Reading a charged, ridged surface: a minibinder against a DUF3168 domain protein

The target is a DUF3168 domain-containing protein from Pseudomonadota, and the patch addressed here is a chemically mixed one. Most of it is β-strand, and its exposed side chains alternate between charge and grease. On the charged side are the target's R49, K91, R95 and R121, with E80 and E83 as acidic counterweights. Between them lie the target's L93, I97 and M119, with F44 and P45 on a neighboring loop. A binder has to bury something against the greasy spots without stranding the charges around them, and each charge it offers must meet its opposite.

The target's sequence: MTKVSVFPAIKNLLKENVTLYGFVPPDARPPYVVYEERGQTWGFPDVTRGTVSFGLKILSTYKGAQEINQMIALLKGKLEGCEVTLEPRLKGLFRFIHQDTEFKNDAITREAVLEFQLMVRK

The binder is a 69-residue helical minibinder. Its starting sequence: SEEDEEEDLDAALYAWVPLNYVLDYRRRGDPEFLRAAYRLVERFGRKYSPRAYRLLLRYFRAILRRYVN

Predicted structure:
Amino acid sequence: MTKVSVFPAIKNLLKENVTLYGFVPPDARPPYVVYEERGQTWGFPDVTRGTVSFGLKILSTYKGAQEINQMIALLKGKLEGCEVTLEPRLKGLFRFIHQDTEFKNDAITREAVLEFQLMVRK
Amino acid sequence: SEEDEEEDLDAALYAWVPLNYVLDYRRRGDPEFLRAAYRLVERFGRKYSPRAYRLLLRYFRAILRRYVN
């Protein structure tokens, strides 16, 4: 086994700034952020290193782009280049990969997906 | 020392992360990836000892020579 849990570390980093869900409750109210794991790979460049790919999906119903743009900047600023210790011998460094923005068909909801990686070493 | 060894390991990690950004720059052409690599290297320099920073810069310059020029 080489899979690691990253969600608790992200939740702790963001807890005073945004509402972060791993599973969105039915009564959730925007704005909020959803953690979406993309996968983990281990063994490159050697067995002591891994990459956890994940997305943070932002939902906003603010009239206009200001709220979602502020949340994008906040998440990137909090995570990009941030070090975490997941376990005593397991360190990681977050890096930002890509941003996608989508409109919902309701003409009210803005979504953005920020793709990150946590580059992990043992 | 133990602290020097830990900083050397972190310098190698910090070189690996900018390498991934440089590769993304080559693959996708977006100059923001290269800027992100430079920002991470600079952040390391503010956080770690001058010895560890010099090691990182050596790695990073080699990466740039290999993949950008």
């Amino acid at each position: 086994m080489t899979k690691v849990s990253v969600f608790p570390a992200i939740k702790n980093l963001l807890k005073e700034n945004v509402t972060l869900y791993g599973f969105v409750p039915p009564d959730a109210r925007p704005p909020y952020v959803v953690y979406e794991e993309r996968g983990q790979t281990w063994g490159f460049p050697d067995v002591t290193r891994g990459t956890v790919s994940f997305g943070l999906k932002i939902l906003s119903t603010y009239k206009g782009a200001q709220e979602i743009n502020q949340m994008i900047a906040l998440l990137k600023g909090k995570l990009e280049g941030c070090e975490v210790t997941l376990e005593p011998r397991l360190k990681g460094l977050f890096r930002f990969i890509h941003q996608d923005t989508e409109f919902k068909n309701d003409a009210i909801t803005r979504e953005a997906v920020l793709e990150f990686q946590l580059m992990v070493r043992k | 020392s133990e602290e020097d060894e830990e900083e050397d390991l972190d310098a190698a990690l910090y070189a690996w992360v900018p390498l991934n950004y440089v590769l993304d720059y080559r693959r996708r052409g977006d100059p923001e990836f290269l800027r992100a690599a430079y920002r991470l290297v600079e952040r390391f320099g503010r956080k770690y000892s001058p010895r560890a920073y010099r090691l990182l810069l050596r790695y990073f310059r080699a990466i740039l020579r290999r993949y950008v020029n």

Every structure and every outcome below was computed, not measured: a structure prediction model's interface score, not an assay, decided each comparison. Whether any of these designs binds in reality is unknown. Each trial altered the best design so far, called the template, and a variant became the new template only if it was predicted to be better. The starting design had no reliable predicted placement on the target, so its own contacts can't be read.

Trial 1. The replacement was L13Q, in the first helix, exchanging a greasy side chain for a polar one of similar length. The L13Q variant's affinity for the target was estimated to be lower than that of the template, by a plain margin. Neither the leucine nor the glutamine could be placed dependably against the target, so the contacts don't explain the result. Leucine stayed at position 13, and the starting design remained the template.

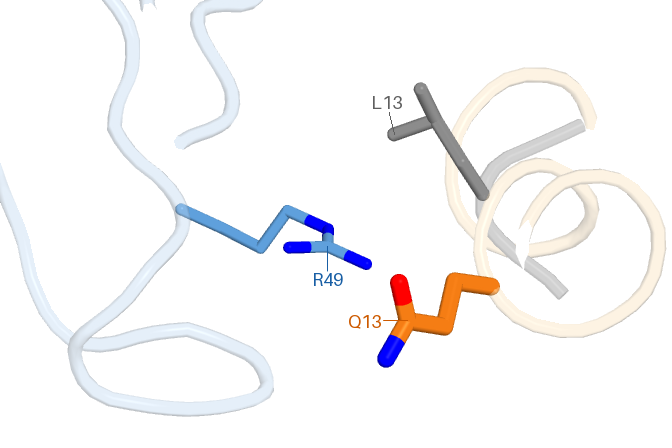
Close-up of L13Q, with the old side chain in gray, the new one in orange and the target's R49 in blue; the old binder is laid onto the new pose. In every panel, a dashed line is a polar contact in that particular model; the text follows the consensus of the predictions, so the two can differ.

Trial 2. The replacement was G45R, near the end of the second helix, putting a long, positively charged side chain where there had been none. The complex formed by the target and the binder bearing G45R was predicted to be much tighter than with the template. The glycine had no dependable placement to compare with, and the new arginine made no lasting contact with the target. Its benefit may therefore be indirect: glycine is the most flexible residue and tends to loosen helices, whereas arginine suits them. G45R was carried forward.

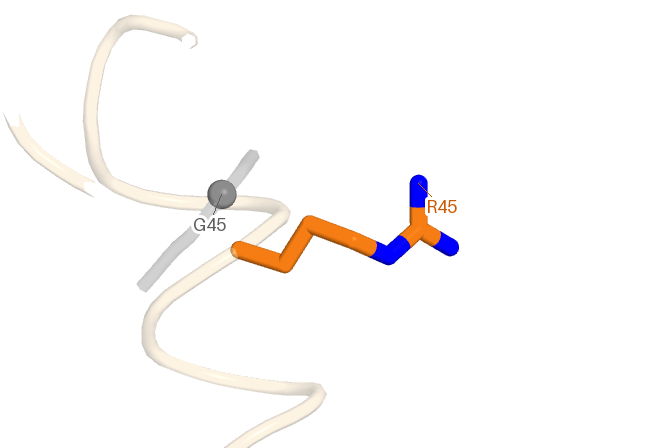
Close-up of G45R, where no target residue lies close enough to be drawn.

Trial 3. Two replacements were made together: Y21G in the first helix and Y67F in the third. On the matter of this pair, predicted binding suffered badly. In the template, the binder's Y21 lay against the target's R95 and hydrogen-bonded to the backbone of the target's F96, while Y67 rested on the target's F44. With both replaced, neither position could be placed with confidence. Glycine has no side chain to offer R95 and also loosens a helix, which may account for part of the loss, but the pair was never separated and the blame can't be assigned. The template kept both tyrosines.

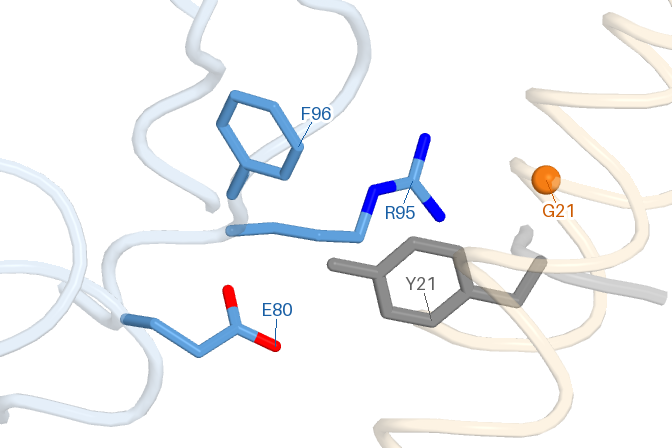
Close-up of Y21G, with the target's E80, R95 and F96.

Trial 4. Two replacements were again combined: L13Q, now on the template carrying R45, and P31E at the start of the second helix. If L13Q and P31E were made together, binding of this binder to the target would probably be improved, the model indicated. L13 had rested on the target's R121, with only its backbone hydrogen-bonding to the target's R49. Q13 still covered R121, but now its side chain made the hydrogen bond to R49. A polar side chain plausibly suits a spot between two arginines better than a greasy one. Position 31 touched nothing on the target before or after, and elsewhere V17 came to rest on the target's R95 and L40 on its L93. How much each replacement contributed is unresolved, particularly as L13Q alone had been predicted to hurt the starting design. Both were carried forward.

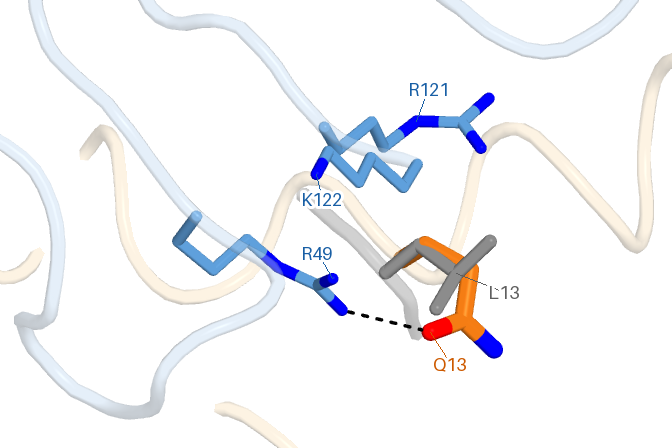
Close-up of L13Q in the L13Q and P31E variant, with the target's R49, R121 and K122.

Trial 5. The replacement was A11V, in the first helix, a small step up in bulk. Our model suggested that A11V strongly hinders recognition of the target. A11 had made only a glancing contact with the target's R121, and V11 made none that lasted. The larger changes were next door: D10 lost its salt bridge with the target's K91, and Y14 gave up its contacts with the target's G92 for a hydrogen bond to the target's E83. One inference is that the extra bulk doesn't fit where the helix runs close to the strands, and shifts its neighbors. Alanine stayed.

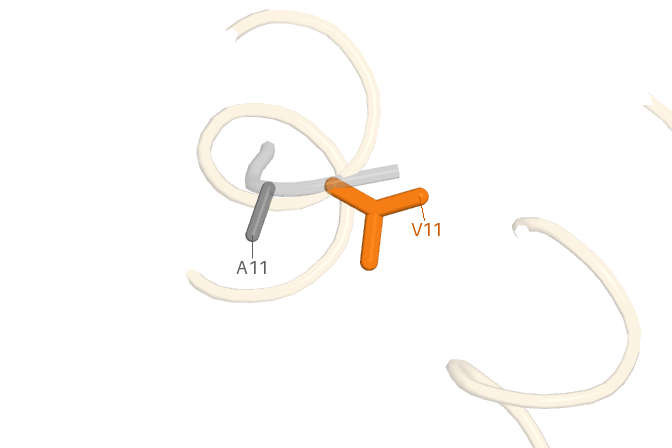
Close-up of A11V, with the old binder laid onto the new pose and no target residue close enough to be drawn.

Trial 6. The replacement was R39K, in the second helix, which keeps the positive charge but changes the group that carries it. Per the model, R39K probably lowers affinity for the target, and by a large margin. R39 had formed a salt bridge with the target's E80; K39 held no lasting contact. Because the charge is the same, the difference more likely lies in arginine's longer, broader head group, which can hold a carboxylate in more ways. The disturbance spread, too: D10 lost its salt bridge with the target's K91 and sat near the target's E83, an acid beside an acid, and V17 left R95. Arginine stayed.

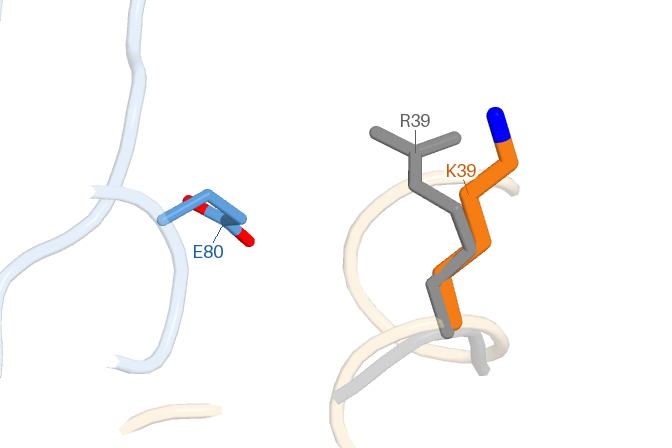
Close-up of R39K, with the target's E80.

Trial 7. The replacement was P18I, in the middle of the first helix. The P18I variant's affinity for the target was estimated to be higher than that of the template, a plain gain. Neither residue touched the target, so any benefit must come through the rest of the binder. Proline can't supply the backbone hydrogen bond that a helix normally uses, so isoleucine may let this helix run more regularly. The contacts along it were rearranged: E6 gained salt bridges with the target's K91 and R121, and L9 settled on R121, while D10 lost K91 and Y14 lost G92. P18I was carried forward.

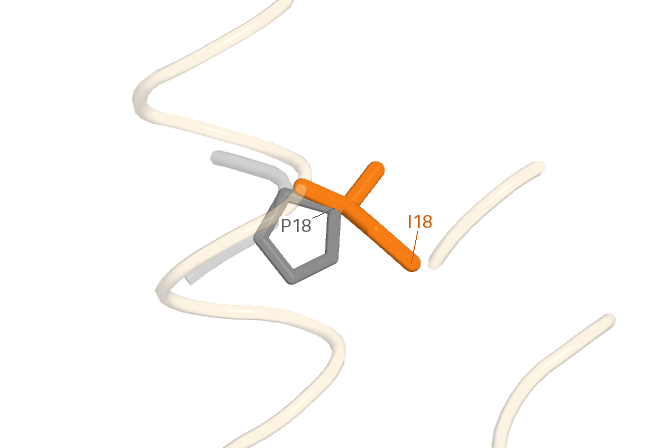
Close-up of P18I, where no target residue lies close enough to be drawn.

Trial 8. The replacement was L9E, toward the start of the first helix. The complex formed by the target and the binder bearing L9E was predicted to be no different from the one with the template. L9 had lain along the target's R121, and E9 met the same arginine through a salt bridge. Arginine can accept either partner, since its long chain offers a surface for greasy contact and its end carries a charge, so the exchange may simply balance out. The template kept leucine.

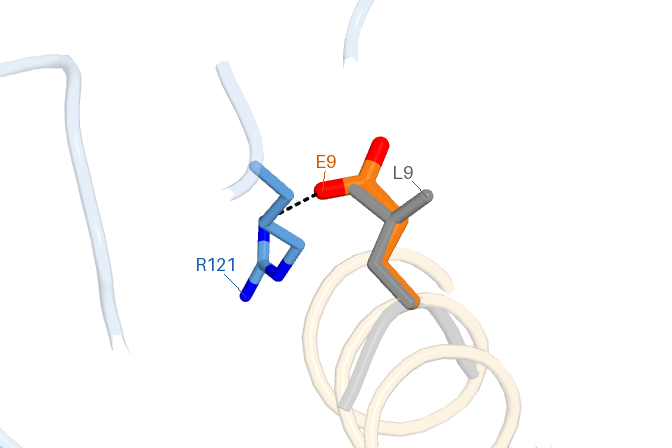
Close-up of L9E, with the target's R121.

Trial 9. The replacement was Y21S, shrinking the first-helix tyrosine to a small polar residue. On the matter of Y21S, predicted binding was essentially unaffected. Y21 had covered the target's R95 and hydrogen-bonded to the backbone of F96; S21 only grazed R95. Elsewhere L40 came to rest on the target's L93, which may have offset some of the loss, although E32 also moved near the target's E80, an unhelpful pairing of acids. The template kept tyrosine.

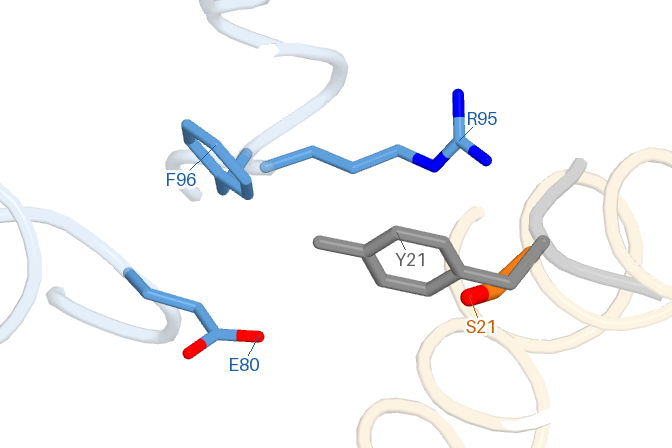
Close-up of Y21S, with the target's E80, R95 and F96.

Trial 10. The replacement was F33S, in the second helix, trading a large aromatic ring for a small polar group. If F33S were made, binding of this binder to the target would probably be severely compromised. F33 had rested on the target's I97, and S33 kept no lasting contact. Losing a greasy partner for an exposed isoleucine is the likeliest reason. Some contacts elsewhere were exchanged, with D10 regaining K91 and W16 reaching the target's F44 while Q13 lost its bonds to K91 and R121, but the predicted cost remained large. Phenylalanine stayed.

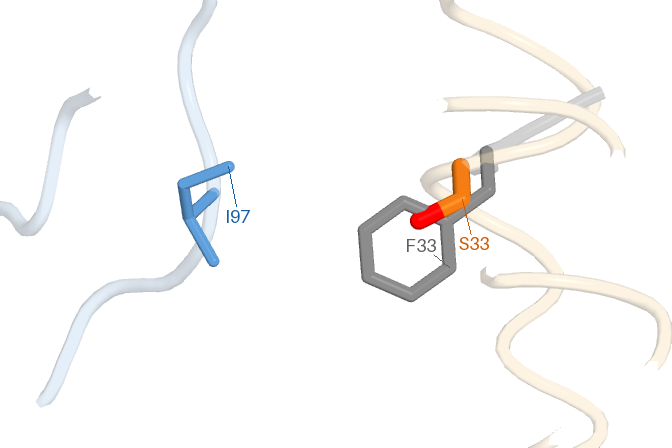
Close-up of F33S, with the target's I97.

Trial 11. The replacement was Y21T, at the position tried as serine two trials earlier. Our model suggested that Y21T does not noticeably affect recognition of the target. The tyrosine's cover over R95 and its bond to the F96 backbone gave way to a hydrogen bond from T21 to R95, and the backbone of neighboring N20 also bonded to R95. As with serine, a small polar residue seems enough here, perhaps because R95 can find polar partners nearby. The template kept tyrosine.

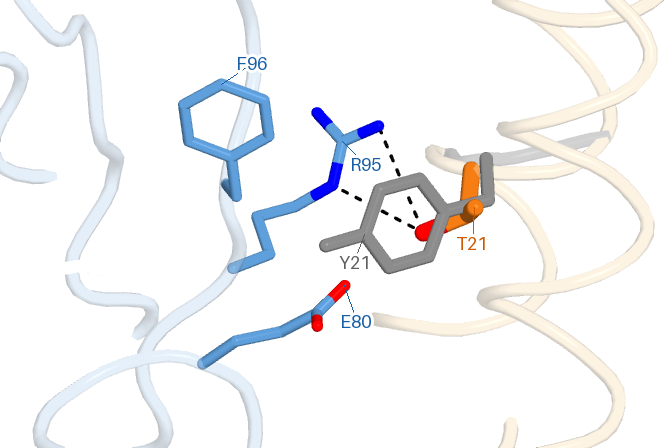
Close-up of Y21T, with the target's E80, R95 and F96.

Trial 12. The replacement was W16N, in the first helix, turning a broad aromatic into a small polar residue. Per the model, W16N probably lowers affinity for the target, by a plain margin. W16 had spread across the target's P45, R49 and M119; N16 lost P45 and only brushed the other two. Asparagine has too little greasy surface to cover proline and methionine, which probably explains the drop. N20 did gain contact with R95, but Q13 lost its bonds to K91 and R121. Tryptophan stayed.

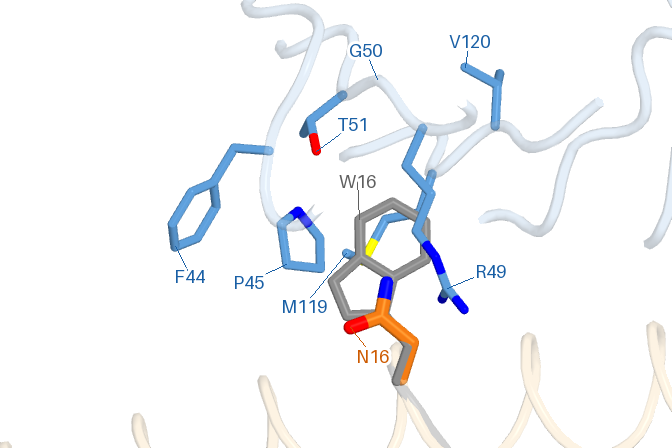
Close-up of W16N, with the target's F44, P45, R49, G50, T51, M119 and V120.

Trial 13. The replacement was K47E, near the end of the second helix, reversing the charge. The K47E variant's affinity for the target was estimated to be lower than that of the template, again plainly. K47 had lain against the target's E83 and formed a salt bridge with it. E47 set one acid beside another, and repulsion is the natural inference. D10 gained a salt bridge with K91, but this evidently didn't make up for it. Lysine stayed.

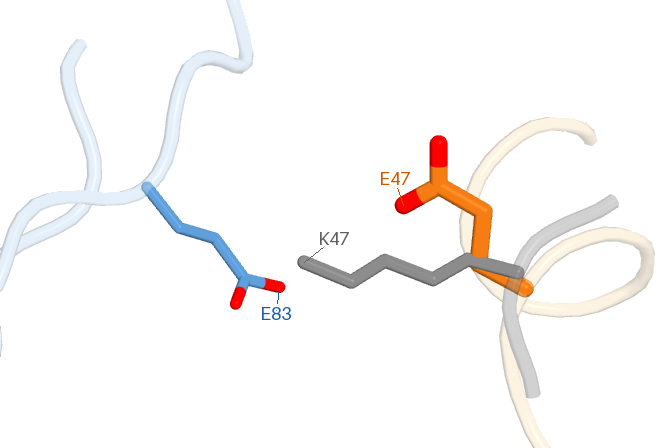
Close-up of K47E, with the target's E83.

Trial 14. The replacement was Y14H, in the first helix, one ring for a smaller, more polar one. The complex formed by the target and the binder bearing Y14H was predicted to be about as tight as with the template. Y14 had touched the target's E83 and L93 and hydrogen-bonded to E83. H14 lost that bond but still covered both residues, which may be why little changed. The template kept tyrosine.

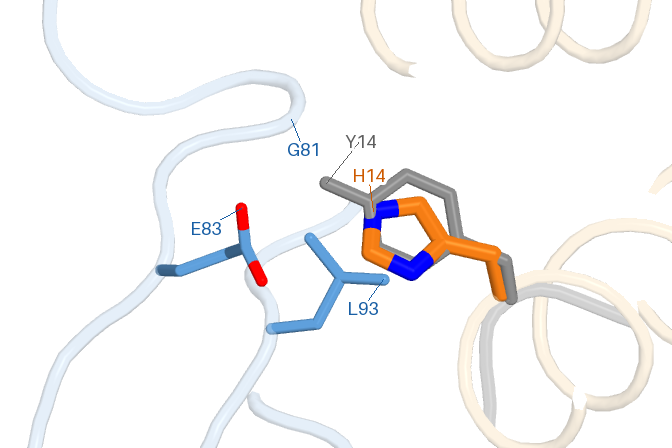
Close-up of Y14H, with the target's G81, E83 and L93.

Trial 15. The replacement was R28Y, at the far end of the first helix. On the matter of R28Y, predicted binding was about the same. Neither side chain made lasting contact with the target, which fits a position at the margin of the interface. The one shift was that Y21 came to rest on the target's F96. The template kept arginine.

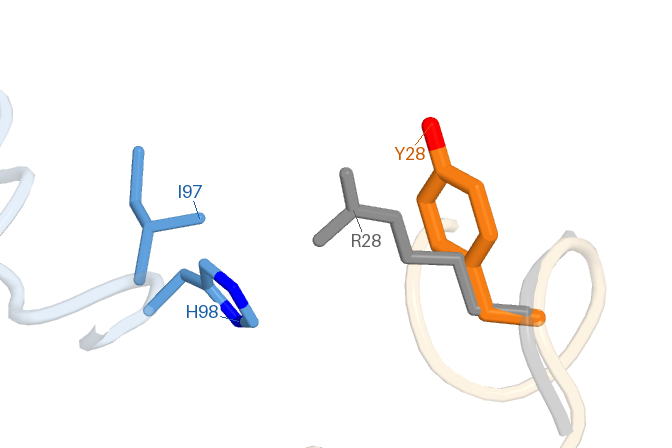
Close-up of R28Y, with the target's I97 and H98.

Trial 16. Two replacements were made together, both in the first helix: D10Q and W16L. If D10Q and W16L were made, binding of this binder to the target would probably be left untouched. D10 had formed a salt bridge with the target's R121; Q10 gave up the charge but hydrogen-bonded to both R121 and E83. W16 had covered P45, R49 and M119, and L16 kept P45 and M119. Leucine's greasy side chain may preserve what asparagine could not, though with two replacements at once, one could be hiding the other's effect. The template kept both original residues.

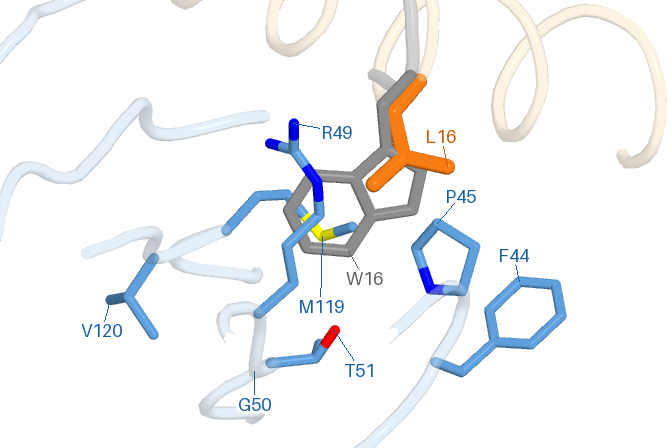
Close-up of W16L in the D10Q and W16L variant, with the target's F44, P45, R49, G50, T51, M119 and V120.

The best design overall was therefore the one from trial 7, carrying L13Q, P18I, P31E and G45R. It was predicted to be far better than the starting design, and its placement on the target was modelled with confidence. Its sequence: SEEDEEEDLDAAQYAWVILNYVLDYRRRGDEEFLRAAYRLVERFRRKYSPRAYRLLLRYFRAILRRYVN

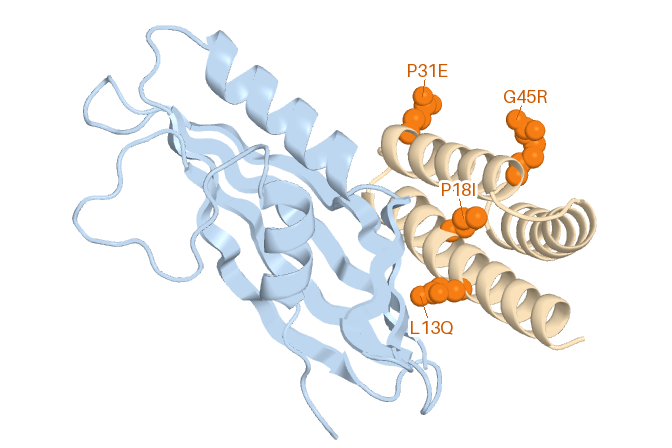
The whole final complex, with the target in pale blue, the binder in pale orange and the side chains that differ from the start as orange spheres.

What does this target want from a binder? The predictions favor a first helix that lies along the strands and a second that supplies a few well-placed anchors. The clearest anchors are in the second helix. Position 33 needs a large greasy side chain for the target's I97, position 39 needs arginine, not merely a positive charge, for E80, and position 47 needs a positive charge for E83.

In the first helix, position 16 calls for a sizeable greasy side chain over P45 and M119. Tryptophan serves, asparagine falls short, and leucine may do, though it was tried only alongside D10Q. Position 11 should stay small. Position 13 appears to suit glutamine among the target's arginines, but that gain came together with P31E, and the same replacement looked harmful in the starting design.

Other positions are more forgiving. Position 9 accepts leucine or glutamate against R121, position 14 accepts tyrosine or histidine, and position 21 accepts tyrosine, serine or threonine; glycine there was tried only in a pair that did badly. Position 28 seems free to vary.

Two of the gains came from residues that never touch the target, G45R and P18I, so the predictions also favor removing glycine or proline where a helix should run on. Above all, avoid placing acids beside E80 or E83, and avoid small polar residues where the target offers only grease.